The starting design was a 73-residue minibinder that laid its first helix across a largely nonpolar face of a MmcQ/YjbR family DNA-binding protein from a Gemmatimonadota bacterium.

Target sequence: MPSFLLNGRFLARFRDNDTVLVLQLATISERDVLMELDPRAFFFTEHYRNYPAVLVRLAEVARPLLIDVVREAWRHVASLPPPRPRKKPARGRKRRERSRGPAAA

Starting binder sequence: QYSVEDIAELFRRIQREEYGEEEEEEFHFVQMTEEEMKKLQRIQMAAGGSSPEARRRARELIEEIAERQRRQQ

Here is the predicted structure of the unmutated complex.
């Protein structure tokens, strides 16, 4: 099944002959909001009851809403702590981000 | 009406808009088997998905999946 992964984490995958997109969310409440906005397009199955994911019927979802929820899912997964091997030495290298605060500053 | 490739392109576009092309975000599009998906879910559920060990195991699994897919291509 076609799947999308970001920084070692589940982001999205296809099911039902590529007609449904399973999309990672931050909370189950976000799924509830989407289902209230468009119950034809957004749903879940029992497998996902306690997992923060929403199922999207790609034939039913409006394009602007699909773009928004996909972007928010991306932002959520990207905001999680990066996967780092803490048990392995990092070779003593400093993180390169330390100087990326406003470079213009 | 959205194909697999349409969604993949949408994610790649979002990556460019959010992080630029030189960002080191590790976005992967892979064909995952049912067993691989269950294994990944198990790793992510077991420690709440946020422990360093769970993330490392998930990354290792994803790399194995990507390698398997390359061999089959």
């Amino acid at each position: 099944m076609p799947s999308f992964l970001l920084n070692g984490r589940f982001l999205a995958r296809f099911r039902d002959n590529d007609t449904v997109l399973v999309l990672q969310l931050a909370t189950i409440s976000e799924r509830d909001v989407l289902m209230e906005l468009d119950p034809r397009a957004f749903f879940f199955t029992e497998h996902y009851r306690n997992y923060p994911a929403v199922l999207v019927r790609l034939a039913e979802v409006a394009r602007p809403l699909l773009i928004d929820v996909v972007r928010e899912a991306w932002r959520h997964v990207a905001s999680l702590p990066p996967p780092r091997p803490r048990k392995k030495p990092a070779r003593g290298r400093k993180r390169r981000e330390r100087s990326r605060g406003p470079a213009a500053a | 009406q959205y194909s697999v490739e349409d969604i993949a392109e949408l994610f790649r576009r979002i990556q460019r808009e959010e992080y630029g092309e030189e960002e080191e975000e590790e976005f992967h599009f892979v064909q995952m088997t049912e067993e691989e998906m269950k294994k990944l879910q198990r790793i992510q559920m077991a420690a709440g998905g946020s422990s360093p060990e769970a993330r490392r195991r998930a990354r290792e699994l994803i790399e194995e999946i990507a390698e398997r897919q390359r061999r089959q291509q």

From that helix, binder I7, F11 and I14 covered a patch including target F4, L11, V70 and W74, while binder E17 and E18 formed salt bridges with target R71. The binder's single strand paired with the target's N-terminal strand through backbone hydrogen bonds, and its other two helices made lighter contact. All structures here were computed, and every change in binding is a model's prediction, not a measurement.

The first variant combined F27M and E34Q. F27, on the binder's strand, had rested against target F4, L11 and W74, and E34, in the second helix, against target M1. The pair was predicted to be neutral and was not kept. Both new side chains only grazed the target, so their predecessors' packing seemed dispensable at this stage.

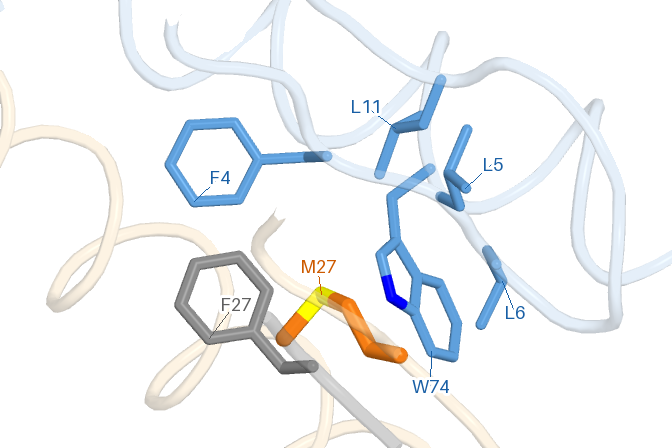
F27M near target F4, L11 and W74, with the old side chain gray, the new one orange and target residues blue. Only one of the repeated predictions is pictured each time, with dashes for its possible hydrogen bonds; only those that persist from model to model count as bonds in the text.

E18Q and F29I came next. Binder E18 had formed salt bridges with target R71 and R75, and F29 had covered target P2 and F4. Predicted binding was essentially unchanged, and the starting design remained the current lead. Q18 hydrogen-bonded to target W74 and I29 still met target F4. New contacts from binder Q41 to target H47 and Y48 may have offset the lost salt bridges.

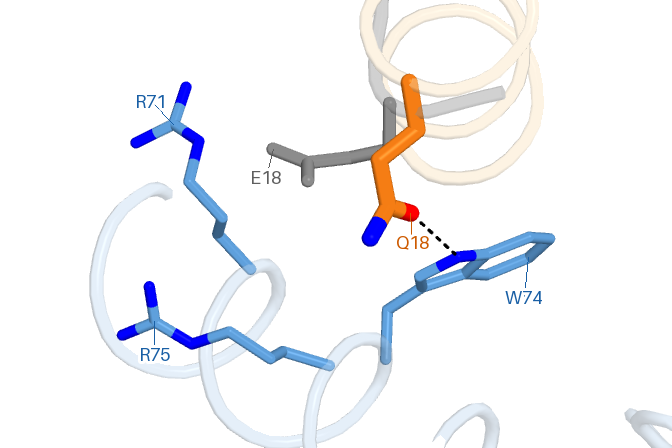
E18Q with target R71, W74 and R75.

F29L and Q31E both altered the strand, where F29 and Q31 lay against target P2 and Q31 hydrogen-bonded to the backbone of target M1. This variant was predicted to bind about as well as the current lead and was set aside. L29 still covered target P2 and F4, and E31 retained the hydrogen bond, which probably explains the tolerance.

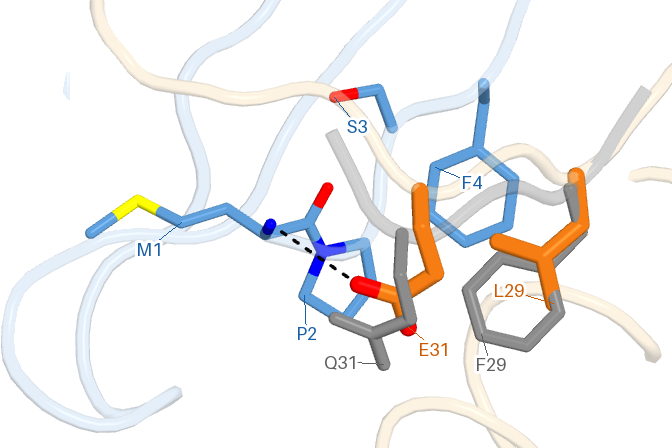
F29L and Q31E beside target M1, P2, S3 and F4.

Y2P replaced a tyrosine in the binder's N-terminal loop that touched target L58, R63 and L66. The prediction was neutral, so tyrosine stayed. Proline reached both leucines but not the arginine, suggesting that modest nonpolar contact sufficed here.

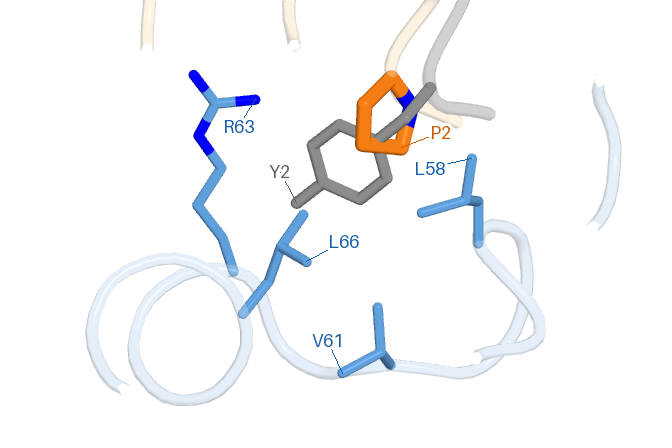
Y2P with target L58, V61, R63 and L66.

Y2F and F29Y removed a hydroxyl from the ring beside target L58 and added one to the ring over target P2 and F4. Again no real change in binding was predicted, and neither was adopted. Both rings kept their partners, with F2 also reaching target V61, so the hydroxyls apparently mattered little.

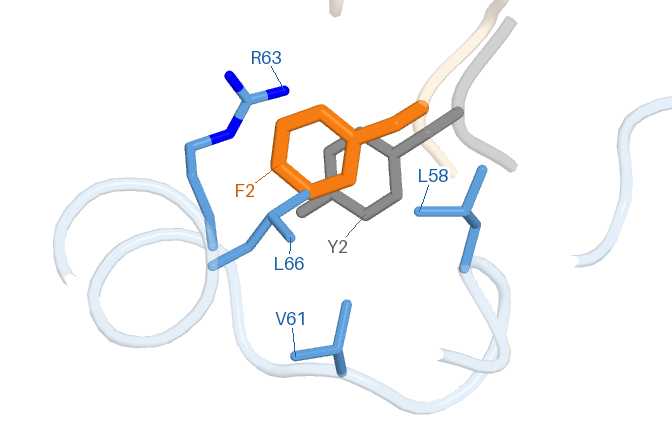
Y2F with target L58, V61, R63 and L66.

I14V shortened a first-helix residue lying on target V70, R71 and W74, and K38F replaced a second-helix lysine that had no stable partner. The variant was predicted to bind better and became the current lead. V14 lost target V70 but held the other two, while F38 settled against target H47. An added aromatic contact is a plausible explanation, though neither mutation was tested alone.

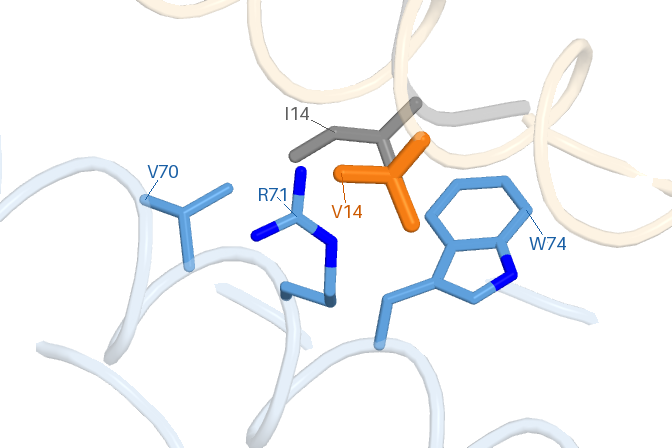
I14V against target V70, R71 and W74.

Q1G and E25Q changed two loop residues. Binder Q1 had only brushed target L58 and A59, whereas E25 lay against target L6 and W74 and hydrogen-bonded to target N7. Their combined effect was predicted to be neutral, and the current lead stood. G1 remained marginal, and Q25 kept the packing without the hydrogen bond, which seemed to cost little.

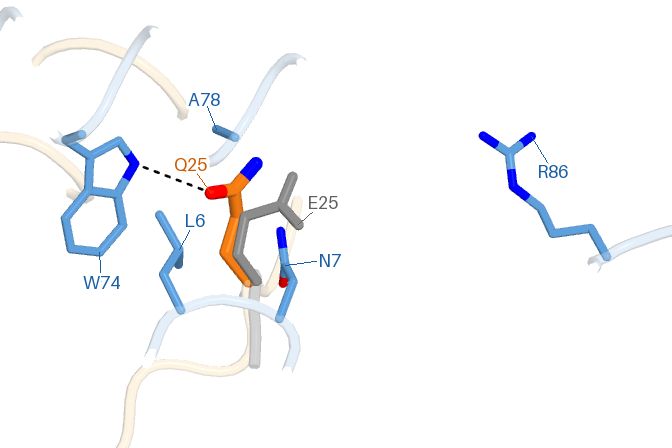
E25Q with target L6, N7, W74, A78 and R86.

Q1N shortened the same terminal glutamine beside target L58 and A59. It made no appreciable difference to predicted binding and was dropped. Asparagine skimmed the same residues, as would suit a position on the fringe of the interface.

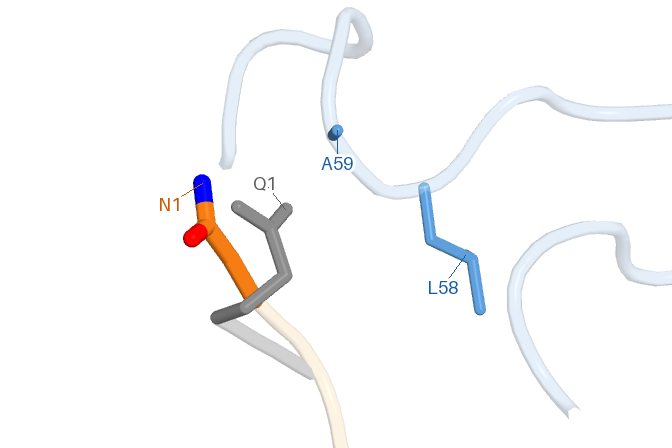
Q1N near target L58 and A59.

E25Q, at the loop position by target L6, N7 and W74, was then paired with Q41M, at a second-helix glutamine touching target F10 and Y51. This variant was predicted to bind far better and took over as the current lead. Both positions kept their partners, and binder E34 and M37 gained contact with target Y48. Methionine should suit aromatic neighbors better than a polar amide does, and E25Q had earlier been part of a neutral pair, but no variant isolated either mutation.

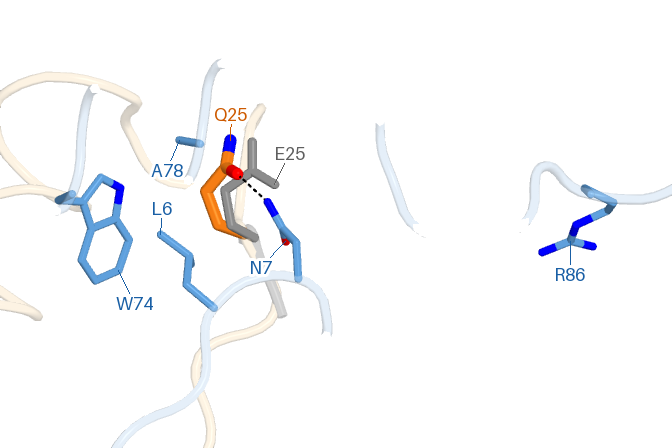
E25Q among target L6, N7, W74, A78 and R86.

Y19D and M37Y followed. Binder Y19 had lain on target W74 and A78, and M37 among target F10, R13, V22 and Y48. The pair was predicted to be strongly deleterious and was discarded. D19 hardly reached target W74, while Y37 hydrogen-bonded to target Y48 but lost target V22. Either the loss of a ring over the tryptophan or a rigid ring in place of flexible methionine could have been responsible.

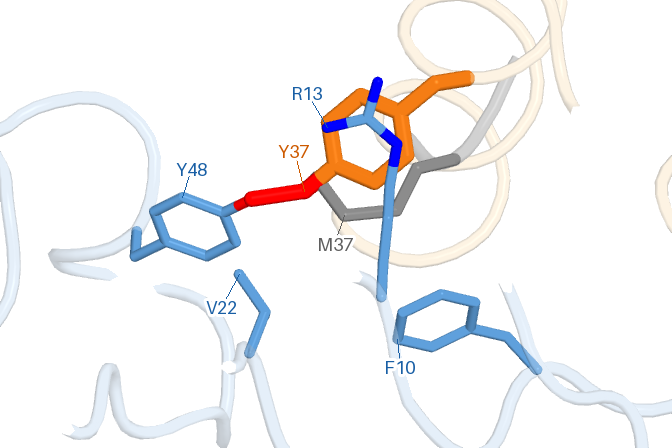
M37Y with target F10, R13, V22 and Y48.

F27Y added a hydroxyl to the strand phenylalanine nestled among target F4, L11 and W74. Predicted binding was much worse, so F27 stayed. Of those partners, the tyrosine kept only target F4. The site had accepted methionine in the starting design, so it probably objected to a polar group on the tip of a rigid ring.

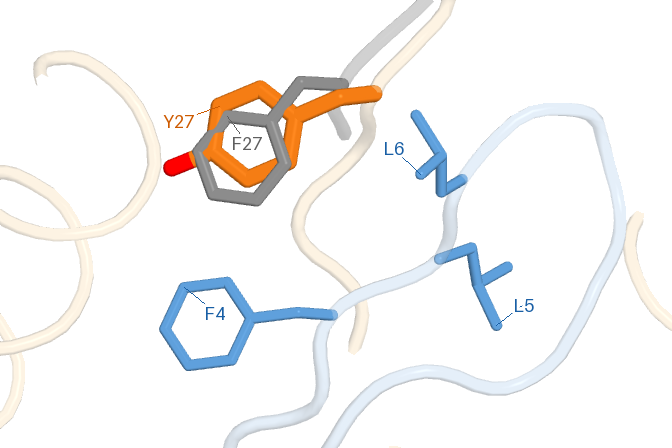
F27Y near target F4, L5 and L6, with the old binder overlaid on the new pose.

F11D and F27A together replaced the binder's two central phenylalanines. Both had touched target F4, L11 and W74, and F11 also reached target A12, L23 and V70. The variant was predicted to bind far worse and was not pursued. The binder adopted a different pose, with D11 forming salt bridges to target R13 and R15 and A27 making no lasting contact. Removing both rings likely left too little to anchor it on the nonpolar patch.

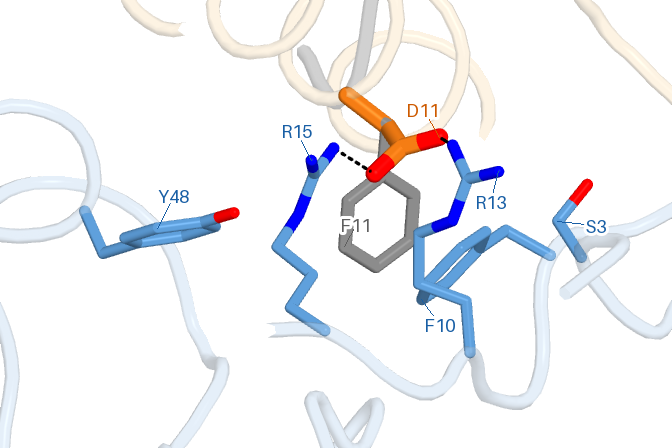
F11D with target S3, F10, R13, R15 and Y48, with the old binder overlaid on the new pose.

L10E put a charge in the first helix, where leucine had been touching target L66. It was predicted to be strongly beneficial, giving a new current lead. E10 lay along target I67 and formed a salt bridge with target R71, while binder E18 switched from that arginine to target R86. Glutamate probably suited this border of the patch because its methylenes could pack while its carboxylate reached a positive charge.

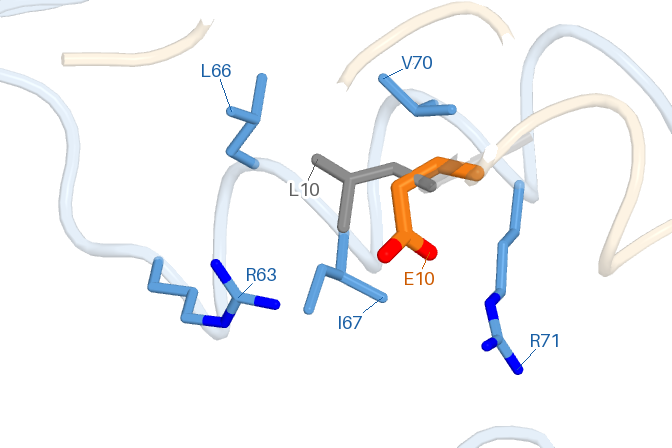
L10E with target R63, L66, I67, V70 and R71.

Q15K and M45T changed a first-helix residue on target W74 and a second-helix residue on target Y51 and P52. Together they were predicted to bind worse and were left behind. K15 still met the tryptophan, but T45 reached only the proline, and binder E18 lost target R86 and K87. Reduced packing or an extra positive charge near the target's arginines might account for the decline.

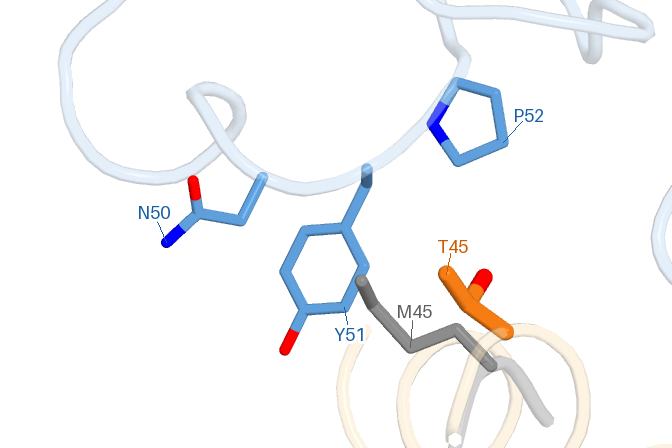
M45T beside target N50, Y51 and P52.

R55L replaced a third-helix arginine that sat close to the like-charged target R9. The mutation was predicted to be highly deleterious, and arginine was retained. L55 touched target P83, while binder E18 and Y19 both lost target R86. Relieving a charge repulsion would ordinarily help, so the local contacts do not explain the result, though the lost contacts with the target's C-terminal loop may have contributed.

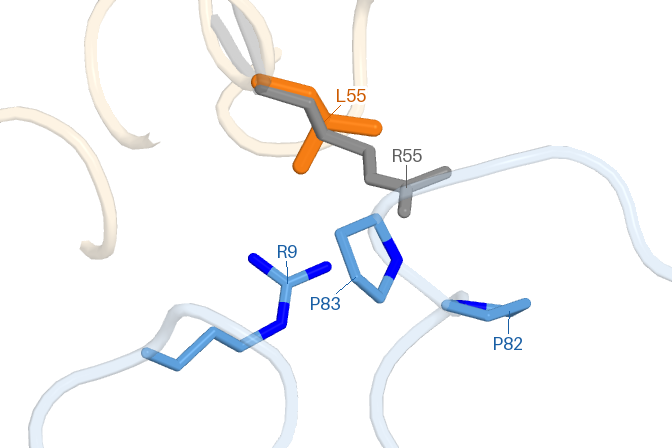
R55L with target R9, P82 and P83, with the old binder overlaid on the new pose.

F27L and F29Q removed both phenylalanines from the strand, the first lying on target F4, L11 and W74 and the second on target P2 and F4. Predicted binding fell sharply, and the current lead was unchanged. L27 no longer reached target L11, and Q29 lost target P2. Thinner nonpolar cover is a likely cause, though the two effects could not be separated.

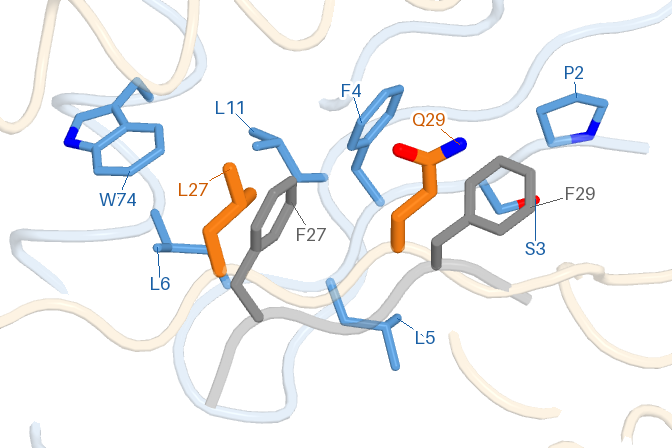
F27L and F29Q with target P2, F4, L11 and W74.

E23P was combined with E34D. Binder E23, in a loop, had no regular partner, while E34 by now formed a salt bridge with target R15 and a hydrogen bond with target Y48. The variant was predicted to bind much worse and was not kept. P23 stayed clear of the target, and D34 traded both interactions for a salt bridge to target R13. Aspartate may have been too short, or proline may have constrained the loop.

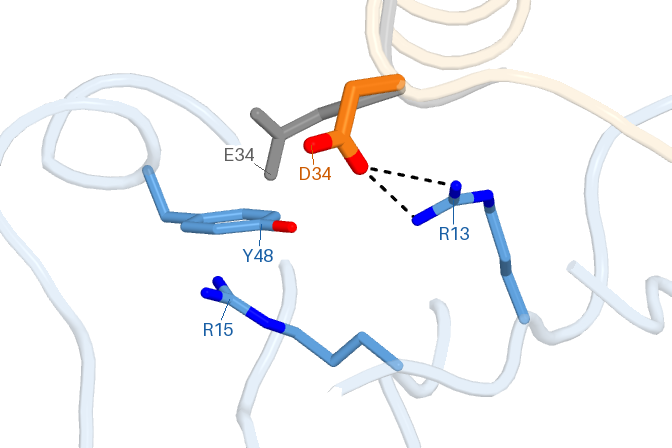
E34D with target R13, R15 and Y48.

F27L and E34D were also tried together, replacing the ring on target F4, L11 and W74 and the glutamate linking target R15 and Y48. This too was predicted to be strongly deleterious and was dropped. L27 again missed target L11, and D34 paired with target R13 and R15 but not Y48. Shorter reach at either position could explain it, as neither mutation was tried singly.

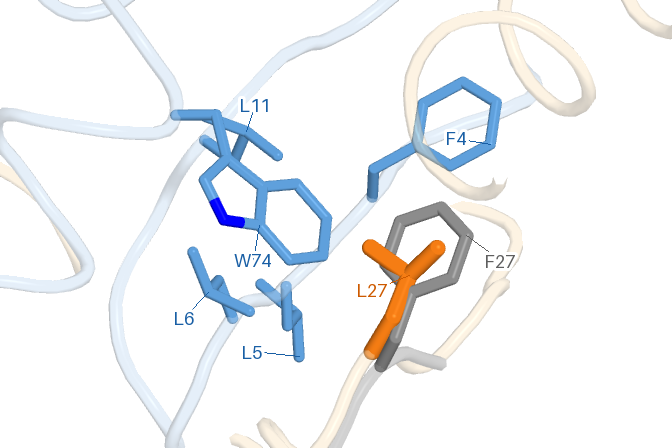
F27L with target F4, L5, L6, L11 and W74.

The best design overall was the L10E variant, which also carried I14V, K38F, E25Q and Q41M. It was predicted to bind far better than the starting design, with a confidently modelled interface.

Final binder sequence: QYSVEDIAEEFRRVQREEYGEEEEQEFHFVQMTEEEMFKLMRIQMAAGGSSPEARRRARELIEEIAERQRRQQ

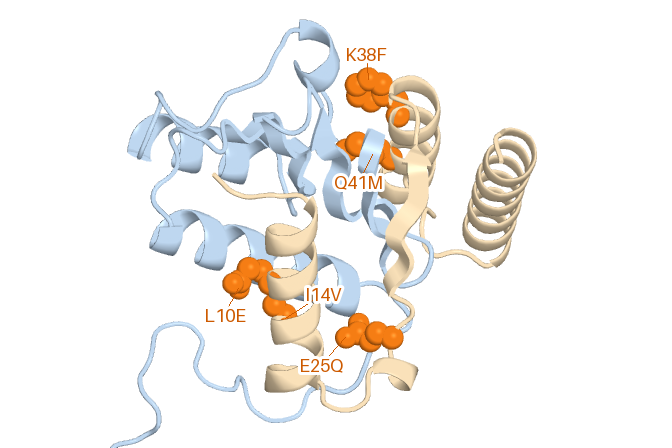
The final complex, with the target pale blue, the binder pale orange and side chains that differ from the start as orange spheres.

For this target, the predictions favored a nonpolar core of binder F11 and F27 over target F4, L11 and W74, beside a strand paired with the target's N-terminus. They favored acidic residues along the edge, with binder E10 and E17 facing target R71 and binder E18 facing target R75 and R86. The best design also held Y19 over target W74 and A78, and its second helix set M37, F38, M41 and M45 against the aromatic surface of target F10, H47, Y48 and Y51, with E34 reaching target R15. Binder positions 1 and 2 were permissive, and position 29 accepted several hydrophobic side chains.

The clearest mutations to avoid, each predicted to be very costly alone, were F27Y and R55L. Evidence from paired mutations also argued against aspartate at binder position 11, 19 or 34, leucine or alanine at 27, and a short side chain at 45.